The starting design was a 94-residue helical minibinder, modelled with its second and third helices lying against a transcription factor zinc-finger domain-containing protein from Actinomycetes. All structures and outcomes here were computed, so they represent forecasts of binding rather than measurements.

Target sequence: MMDKLDGNGAAGLLHEVFGQEMTTAVATCASCGAAGPIGESDLYLDGPGTVIRCRHCTGVLILITQIRGIHCVDLMGVRAIDTVGTIA

Starting design: SIEELIEQFLDAMFDFLEREVKKAAKEKGISDEEAKKFLNFLKNIARNIAKRAKKEFEENGYSEEEAKEIIEEVYEPMTSQFRNFIELSLGIKL

From the second helix, Phe41 and Ile45 rested on the target's Phe18, while Arg52 formed a salt bridge with its Glu16. The third helix followed the target's strands, placing Val74 against Ile67 and Phe85 against Leu75. Each variant was compared with the template, the best design up to that point.

## Variant 1: position 44

Mutating asparagine 44 to aspartate left predicted binding essentially unchanged. Asn44 had hydrogen-bonded to the backbone of the target's Phe18, whereas Asp44, lacking a side-chain donor, only grazed that residue and Val17. The bond appeared dispensable, and the template was retained.

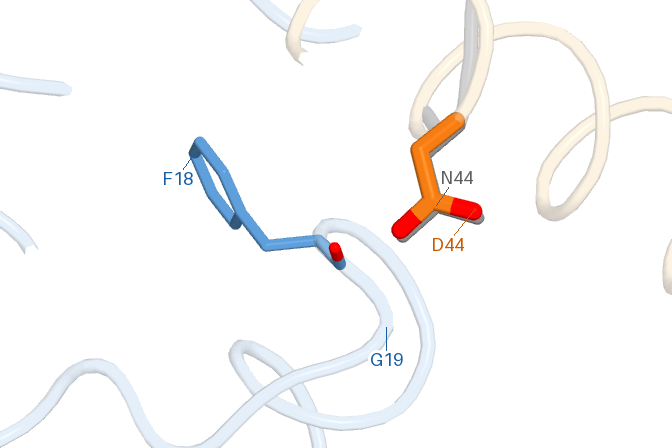
Asparagine 44 to aspartate near the target's Phe18 and Gly19, with the old side chain gray, the new one orange and target residues blue. Dashes in these pictures mark polar contacts in a single prediction; some don't hold up in repeat predictions, and the text doesn't count them.

## Variant 2: position 45

Isoleucine 45 to phenylalanine was predicted to diminish binding severely. Ile45 had nestled against the target's Phe18, but the variant could not be docked reliably. A rigid ring may have been too bulky for this space.

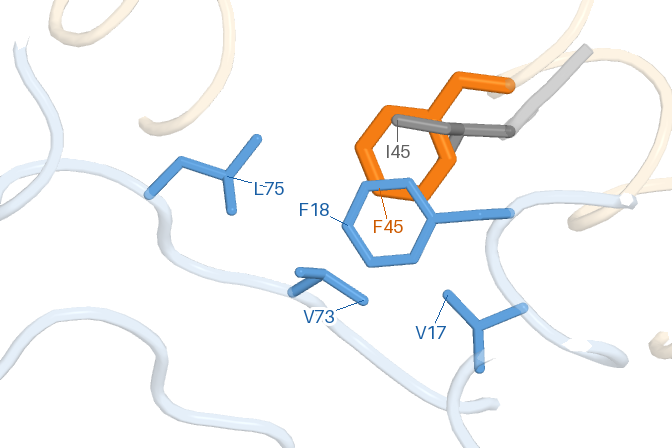
Isoleucine 45 to phenylalanine, with the target's Val17, Phe18, Val73 and Leu75.

## Variant 3: positions 74 and 85

With valine 74 to glutamate and phenylalanine 85 to lysine, the design ranked far lower. The original residues had covered the target's Ile67 and Leu75, respectively, and no trustworthy arrangement emerged without them. Burying charges against hydrocarbon is costly, though either mutation could have been responsible.

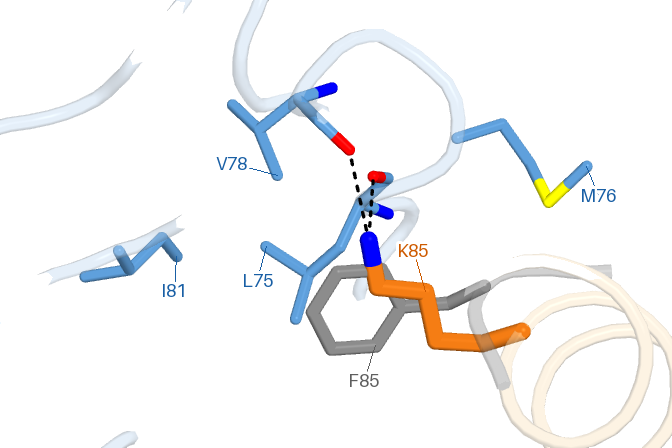
Phenylalanine 85 to lysine, with the target's Leu75, Met76, Val78 and Ile81.

## Variant 4: positions 73 and 94

Glutamate 73 to threonine, paired with leucine 94 to phenylalanine, ranked level with the template. Thr73 gave up a salt bridge to the target's Arg68 and most contact with its Ile67. Phe94 left the target's Ile81 and merely brushed Thr83. Neither original contact seemed essential.

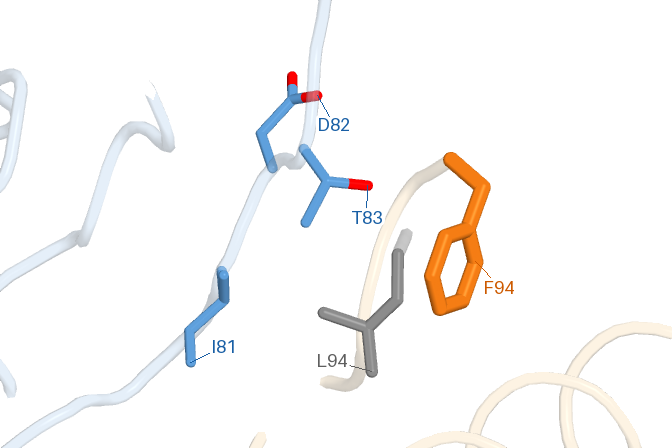
Leucine 94 to phenylalanine, with the target's Ile81, Asp82 and Thr83.

## Variant 5: position 41

Phenylalanine 41 to tryptophan was computed to be roughly neutral. The larger ring still met the target's Phe18 and Ile81, exchanged Met22 for Leu75, and hydrogen-bonded to Gln20. This patch apparently accepted either aromatic residue, and Phe41 stayed.

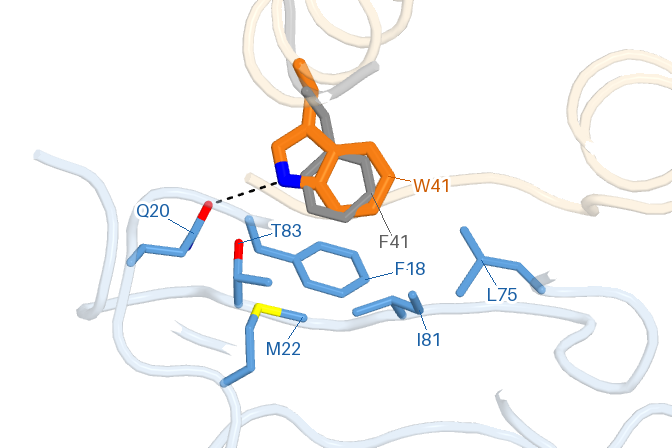
Phenylalanine 41 to tryptophan, with the target's Phe18, Gln20, Met22, Leu75, Ile81 and Thr83.

## Variant 6: position 49

Isoleucine 49 to methionine was predicted to boost binding. Both side chains lay only lightly against the target's Ile70 and His71, with methionine approaching Cys72 instead of Val73. Elsewhere, the binder's Arg52 gained a hydrogen bond to the target's Gly69 backbone and the binder's Met78 settled on the target's Cys72, while Asn48 lost its packing against the target's Val17. The flexible, unbranched methionine may have let its neighbors seat better. This variant became the template.

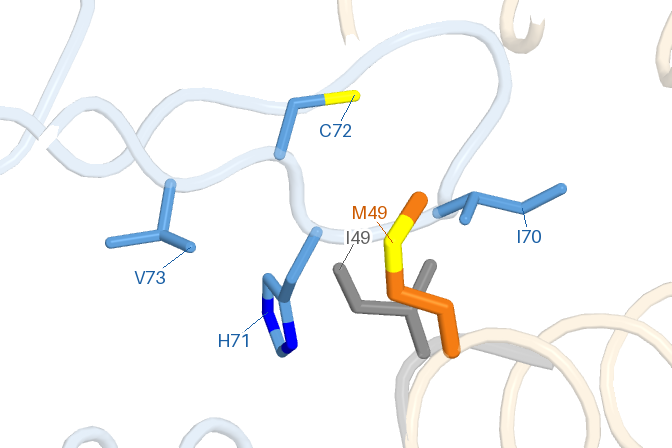
Isoleucine 49 to methionine, with the target's Ile70, His71, Cys72 and Val73.

## Variant 7: position 52

Arginine 52 to glutamine made little difference to predicted binding. The salt bridge to the target's Glu16 and the bond to its Gly69 disappeared, but Gln52 still leaned on the target's His71 and hydrogen-bonded to that residue's backbone, perhaps compensating. Arg52 was kept.

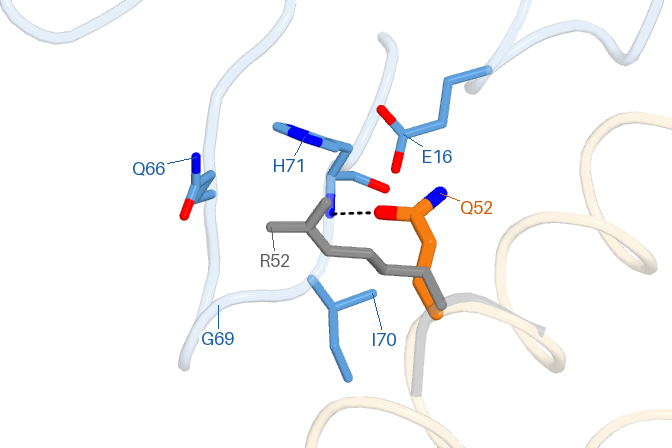
Arginine 52 to glutamine, with the target's Glu16, Gln66, Gly69, Ile70 and His71.

## Variant 8: positions 45 and 74

The variant combining isoleucine 45 to methionine with valine 74 to glycine was expected to be a much weaker binder. Ile45 had contacted the target's Phe18, and Val74 its Ile67 and Ile70; the variant's placement was too uncertain to interpret. Glycine removes a packing surface and loosens helices, but its effect could not be separated from that of methionine.

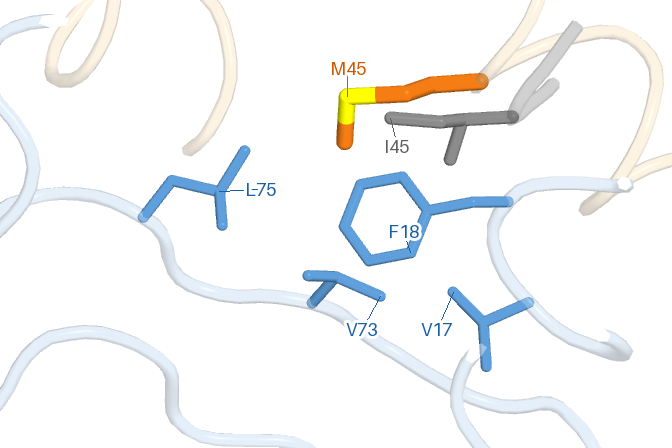
Isoleucine 45 to methionine, with the target's Val17, Phe18, Val73 and Leu75.

## Variant 9: position 88

Leucine 88 to glutamine ranked about the same as the template and was not adopted. Leu88 had only skimmed the target's Arg79, and Gln88 skimmed Arg79 and Met76. So loose a contact presumably left room for a polar group.

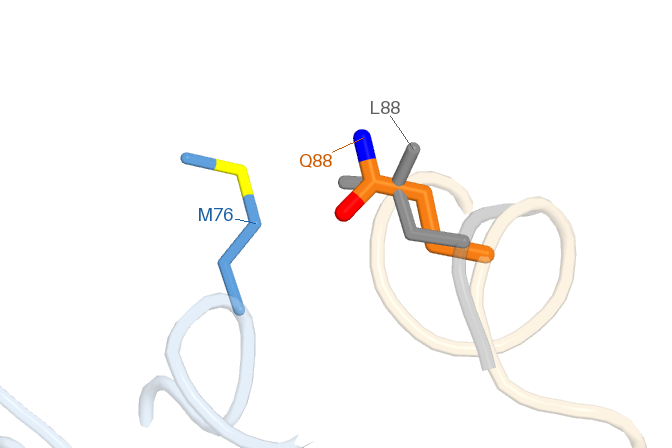
Leucine 88 to glutamine, with the target's Met76.

## Variant 10: positions 41 and 44

Together, phenylalanine 41 to serine and asparagine 44 to lysine were computed to be strongly unfavorable. No dependable complex was obtained. Serine could hardly replace a ring that had spanned the target's Phe18, Met22 and Ile81. Since losing the hydrogen bond from Asn44 had been tolerated earlier, the missing ring was the likelier cause, although lysine was never tested alone.

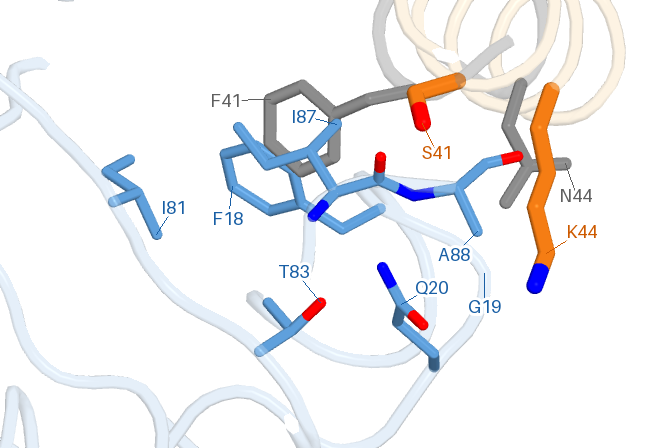
Phenylalanine 41 to serine and asparagine 44 to lysine, with the target's Phe18, Gly19, Gln20, Ile81, Thr83, Ile87 and Ala88.

## Variant 11: position 53

Alanine 53 to tryptophan was predicted to diminish binding. Trp53 preserved the contact with the target's Ile70 and added a hydrogen bond to its His71 backbone. However, the binder's Arg52 and Glu56 lost their hold on the target's Gly69, and Glu73 its packing on the target's Ile67. The bulky indole probably displaced these neighbors, outweighing new contacts at the target's Val17.

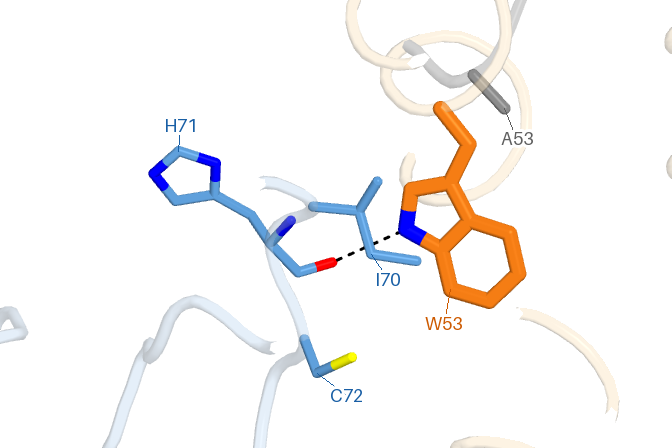
Alanine 53 to tryptophan, with the target's Ile70, His71 and Cys72.

## Variant 12: positions 49 and 88

A design carrying methionine 49 to asparagine and leucine 88 to phenylalanine ranked lower. Asn49 no longer reached the target's Cys72. Phe88 gained packing on the target's Met76, but the binder's Phe41 and Phe85 slipped from the target's Ile81 and Val78, respectively. Either the shorter polar residue or the added ring might have disturbed the fit.

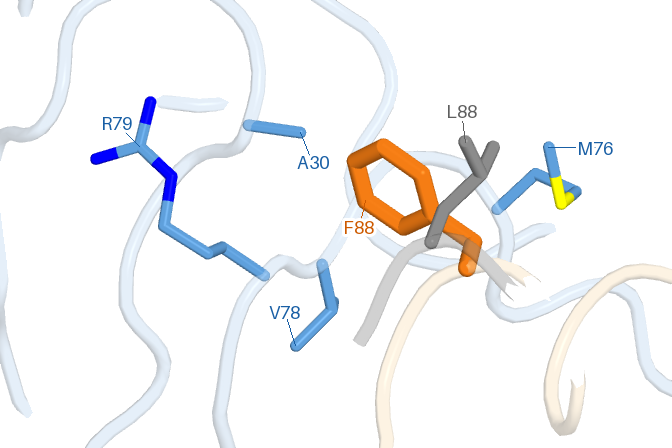
Leucine 88 to phenylalanine, with the target's Ala30, Met76, Val78 and Arg79.

## Variant 13: positions 55 and 78

Lysine 55 to arginine with methionine 78 to glutamine gave what was expected to be a stronger binder. Lys55 had made no lasting contact, whereas Arg55 formed a salt bridge with the target's Glu16. Gln78 traded packing on the target's Cys72 for a hydrogen bond to its Val73 backbone, a natural partner for an amide. Either could have supplied the gain, and both entered the template.

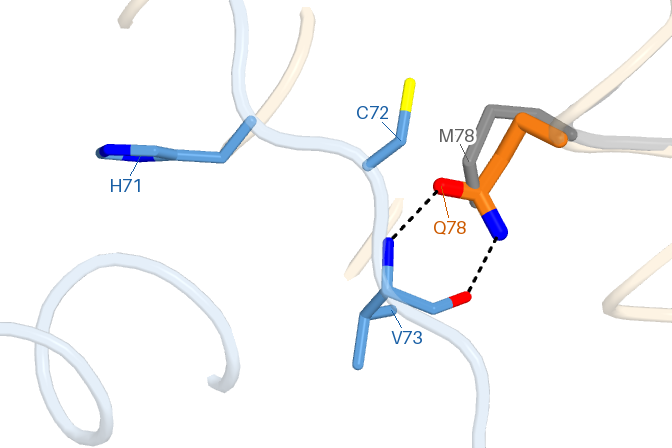
Methionine 78 to glutamine, with the target's His71, Cys72 and Val73.

## Variant 14: position 44

Asparagine 44 to proline was computed to be favorable and was carried forward. Like aspartate, proline gave up the hydrogen bond to the target's Phe18, only grazing it and Val17. Elsewhere, the binder's Phe41, Glu73 and Leu88 engaged the target's Leu75, Arg68 and Gly77, respectively. Proline often strains helices, but here it may have adjusted the backbone in a way that aspartate could not.

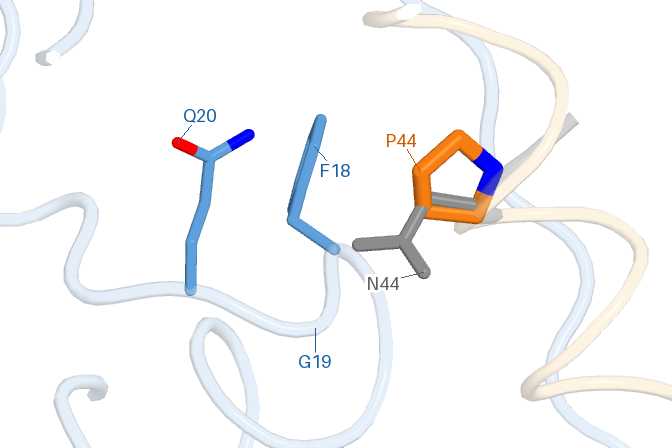
Asparagine 44 to proline, with the target's Phe18, Gly19 and Gln20.

## Variant 15: positions 53 and 55

Alanine 53 to methionine plus arginine 55 to lysine left the ranking about where it was, and the template stood. Met53 met the target's Ile70 as alanine had, while Lys55 lost the salt bridge to its Glu16. Unless methionine offset that loss, the bridge mattered little, hinting that Gln78 had supplied the earlier gain.

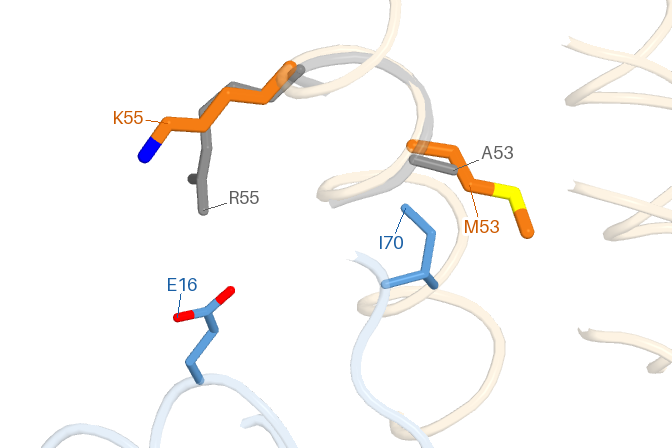
Alanine 53 to methionine and arginine 55 to lysine, with the target's Glu16 and Ile70.

## Variant 16: position 85

A sharp drop in predicted binding followed phenylalanine 85 to alanine. The ring had rested on the target's Leu75 and Ala88, but alanine scarcely reached Leu75, and the binder's Phe41 lost that partner too. The mutation probably hollowed out a hydrophobic cluster shared by both helices.

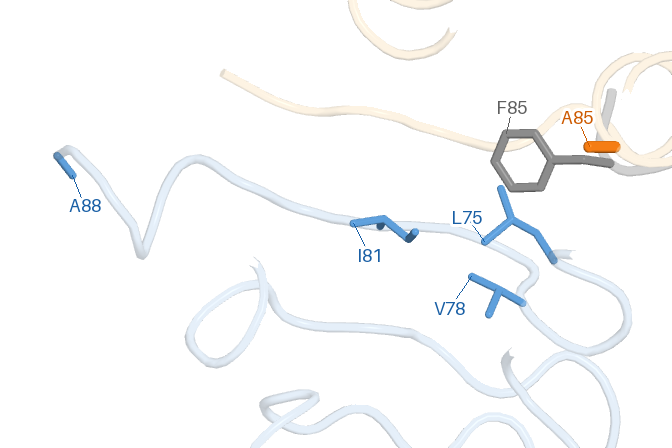
Phenylalanine 85 to alanine, with the target's Leu75, Val78, Ile81 and Ala88.

## Variant 17: position 70

Changing the binder's isoleucine 70 to valine was computed to be neutral, so isoleucine remained. Both residues lay against the target's Arg68, suggesting that one carbon fewer still provided enough surface.

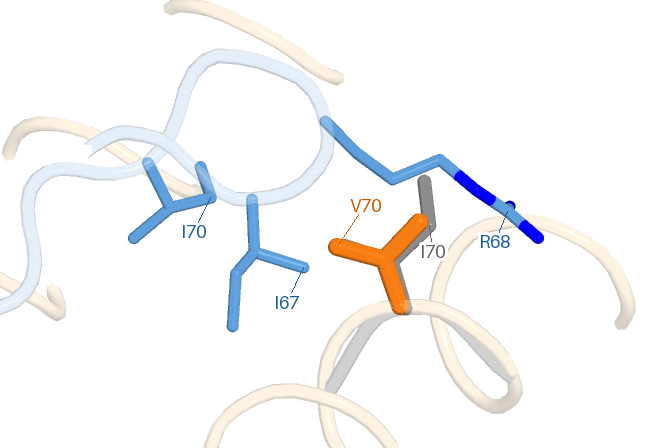
The binder's isoleucine 70 to valine, with the target's Ile67, Arg68 and Ile70.

## Variant 18: position 53

Alanine 53 to leucine ranked alongside the template without replacing it. Leucine maintained contact with the target's Ile70, which gained the binder's Arg52 and Glu56 as partners but lost Phe57. The site apparently accommodated moderate bulk, unlike tryptophan, without rewarding it.

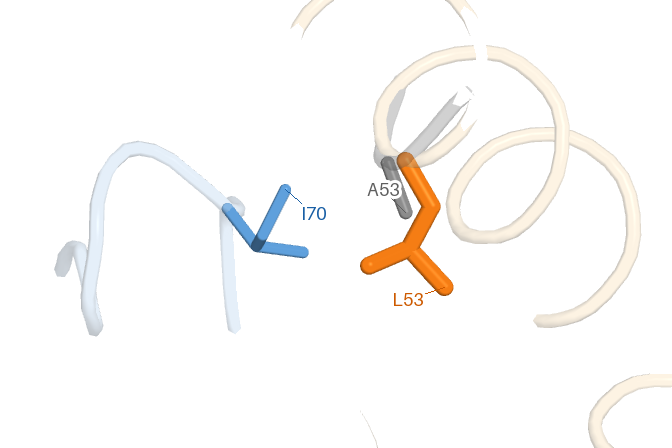
Alanine 53 to leucine, with the target's Ile70.

## The resulting design

Variant 14 was the best overall, ranking far higher than the start, with a confidently predicted interface. It carried asparagine 44 to proline, isoleucine 49 to methionine, lysine 55 to arginine and methionine 78 to glutamine.

Final design: SIEELIEQFLDAMFDFLEREVKKAAKEKGISDEEAKKFLNFLKPIARNMAKRAKREFEENGYSEEEAKEIIEEVYEPQTSQFRNFIELSLGIKL

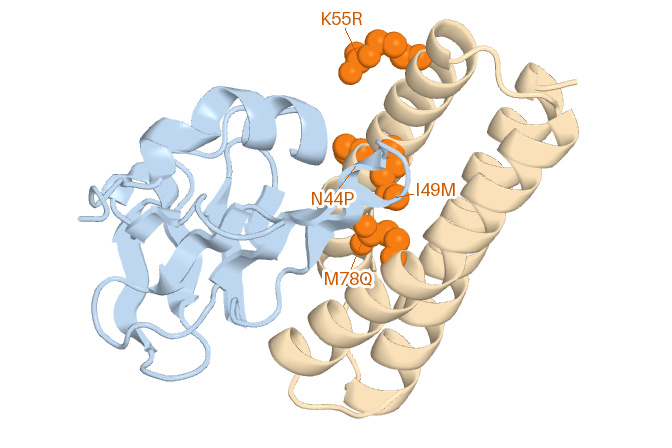
The whole final complex, with the target pale blue, the binder pale orange and side chains that differ from the start as orange spheres.

The predictions favored a binder that covered the target's hydrophobic patch around Phe18, Leu75 and Ile81 with aromatic residues at positions 41 and 85 and isoleucine at 45. A nonpolar residue at 74 seemed suited to the target's Ile67 and Ile70, although it was only mutated in pairs. Around these anchors, the predictions preferred proline at 44, methionine at 49, and the combination of arginine at 55 with a glutamine at 78 that bonded to the target's backbone. Individual salt bridges appeared replaceable. The changes to avoid were large rings at 45 or 53, a small side chain at 85 and, on the evidence of paired mutations, shrinking or charging the other hydrophobic anchors.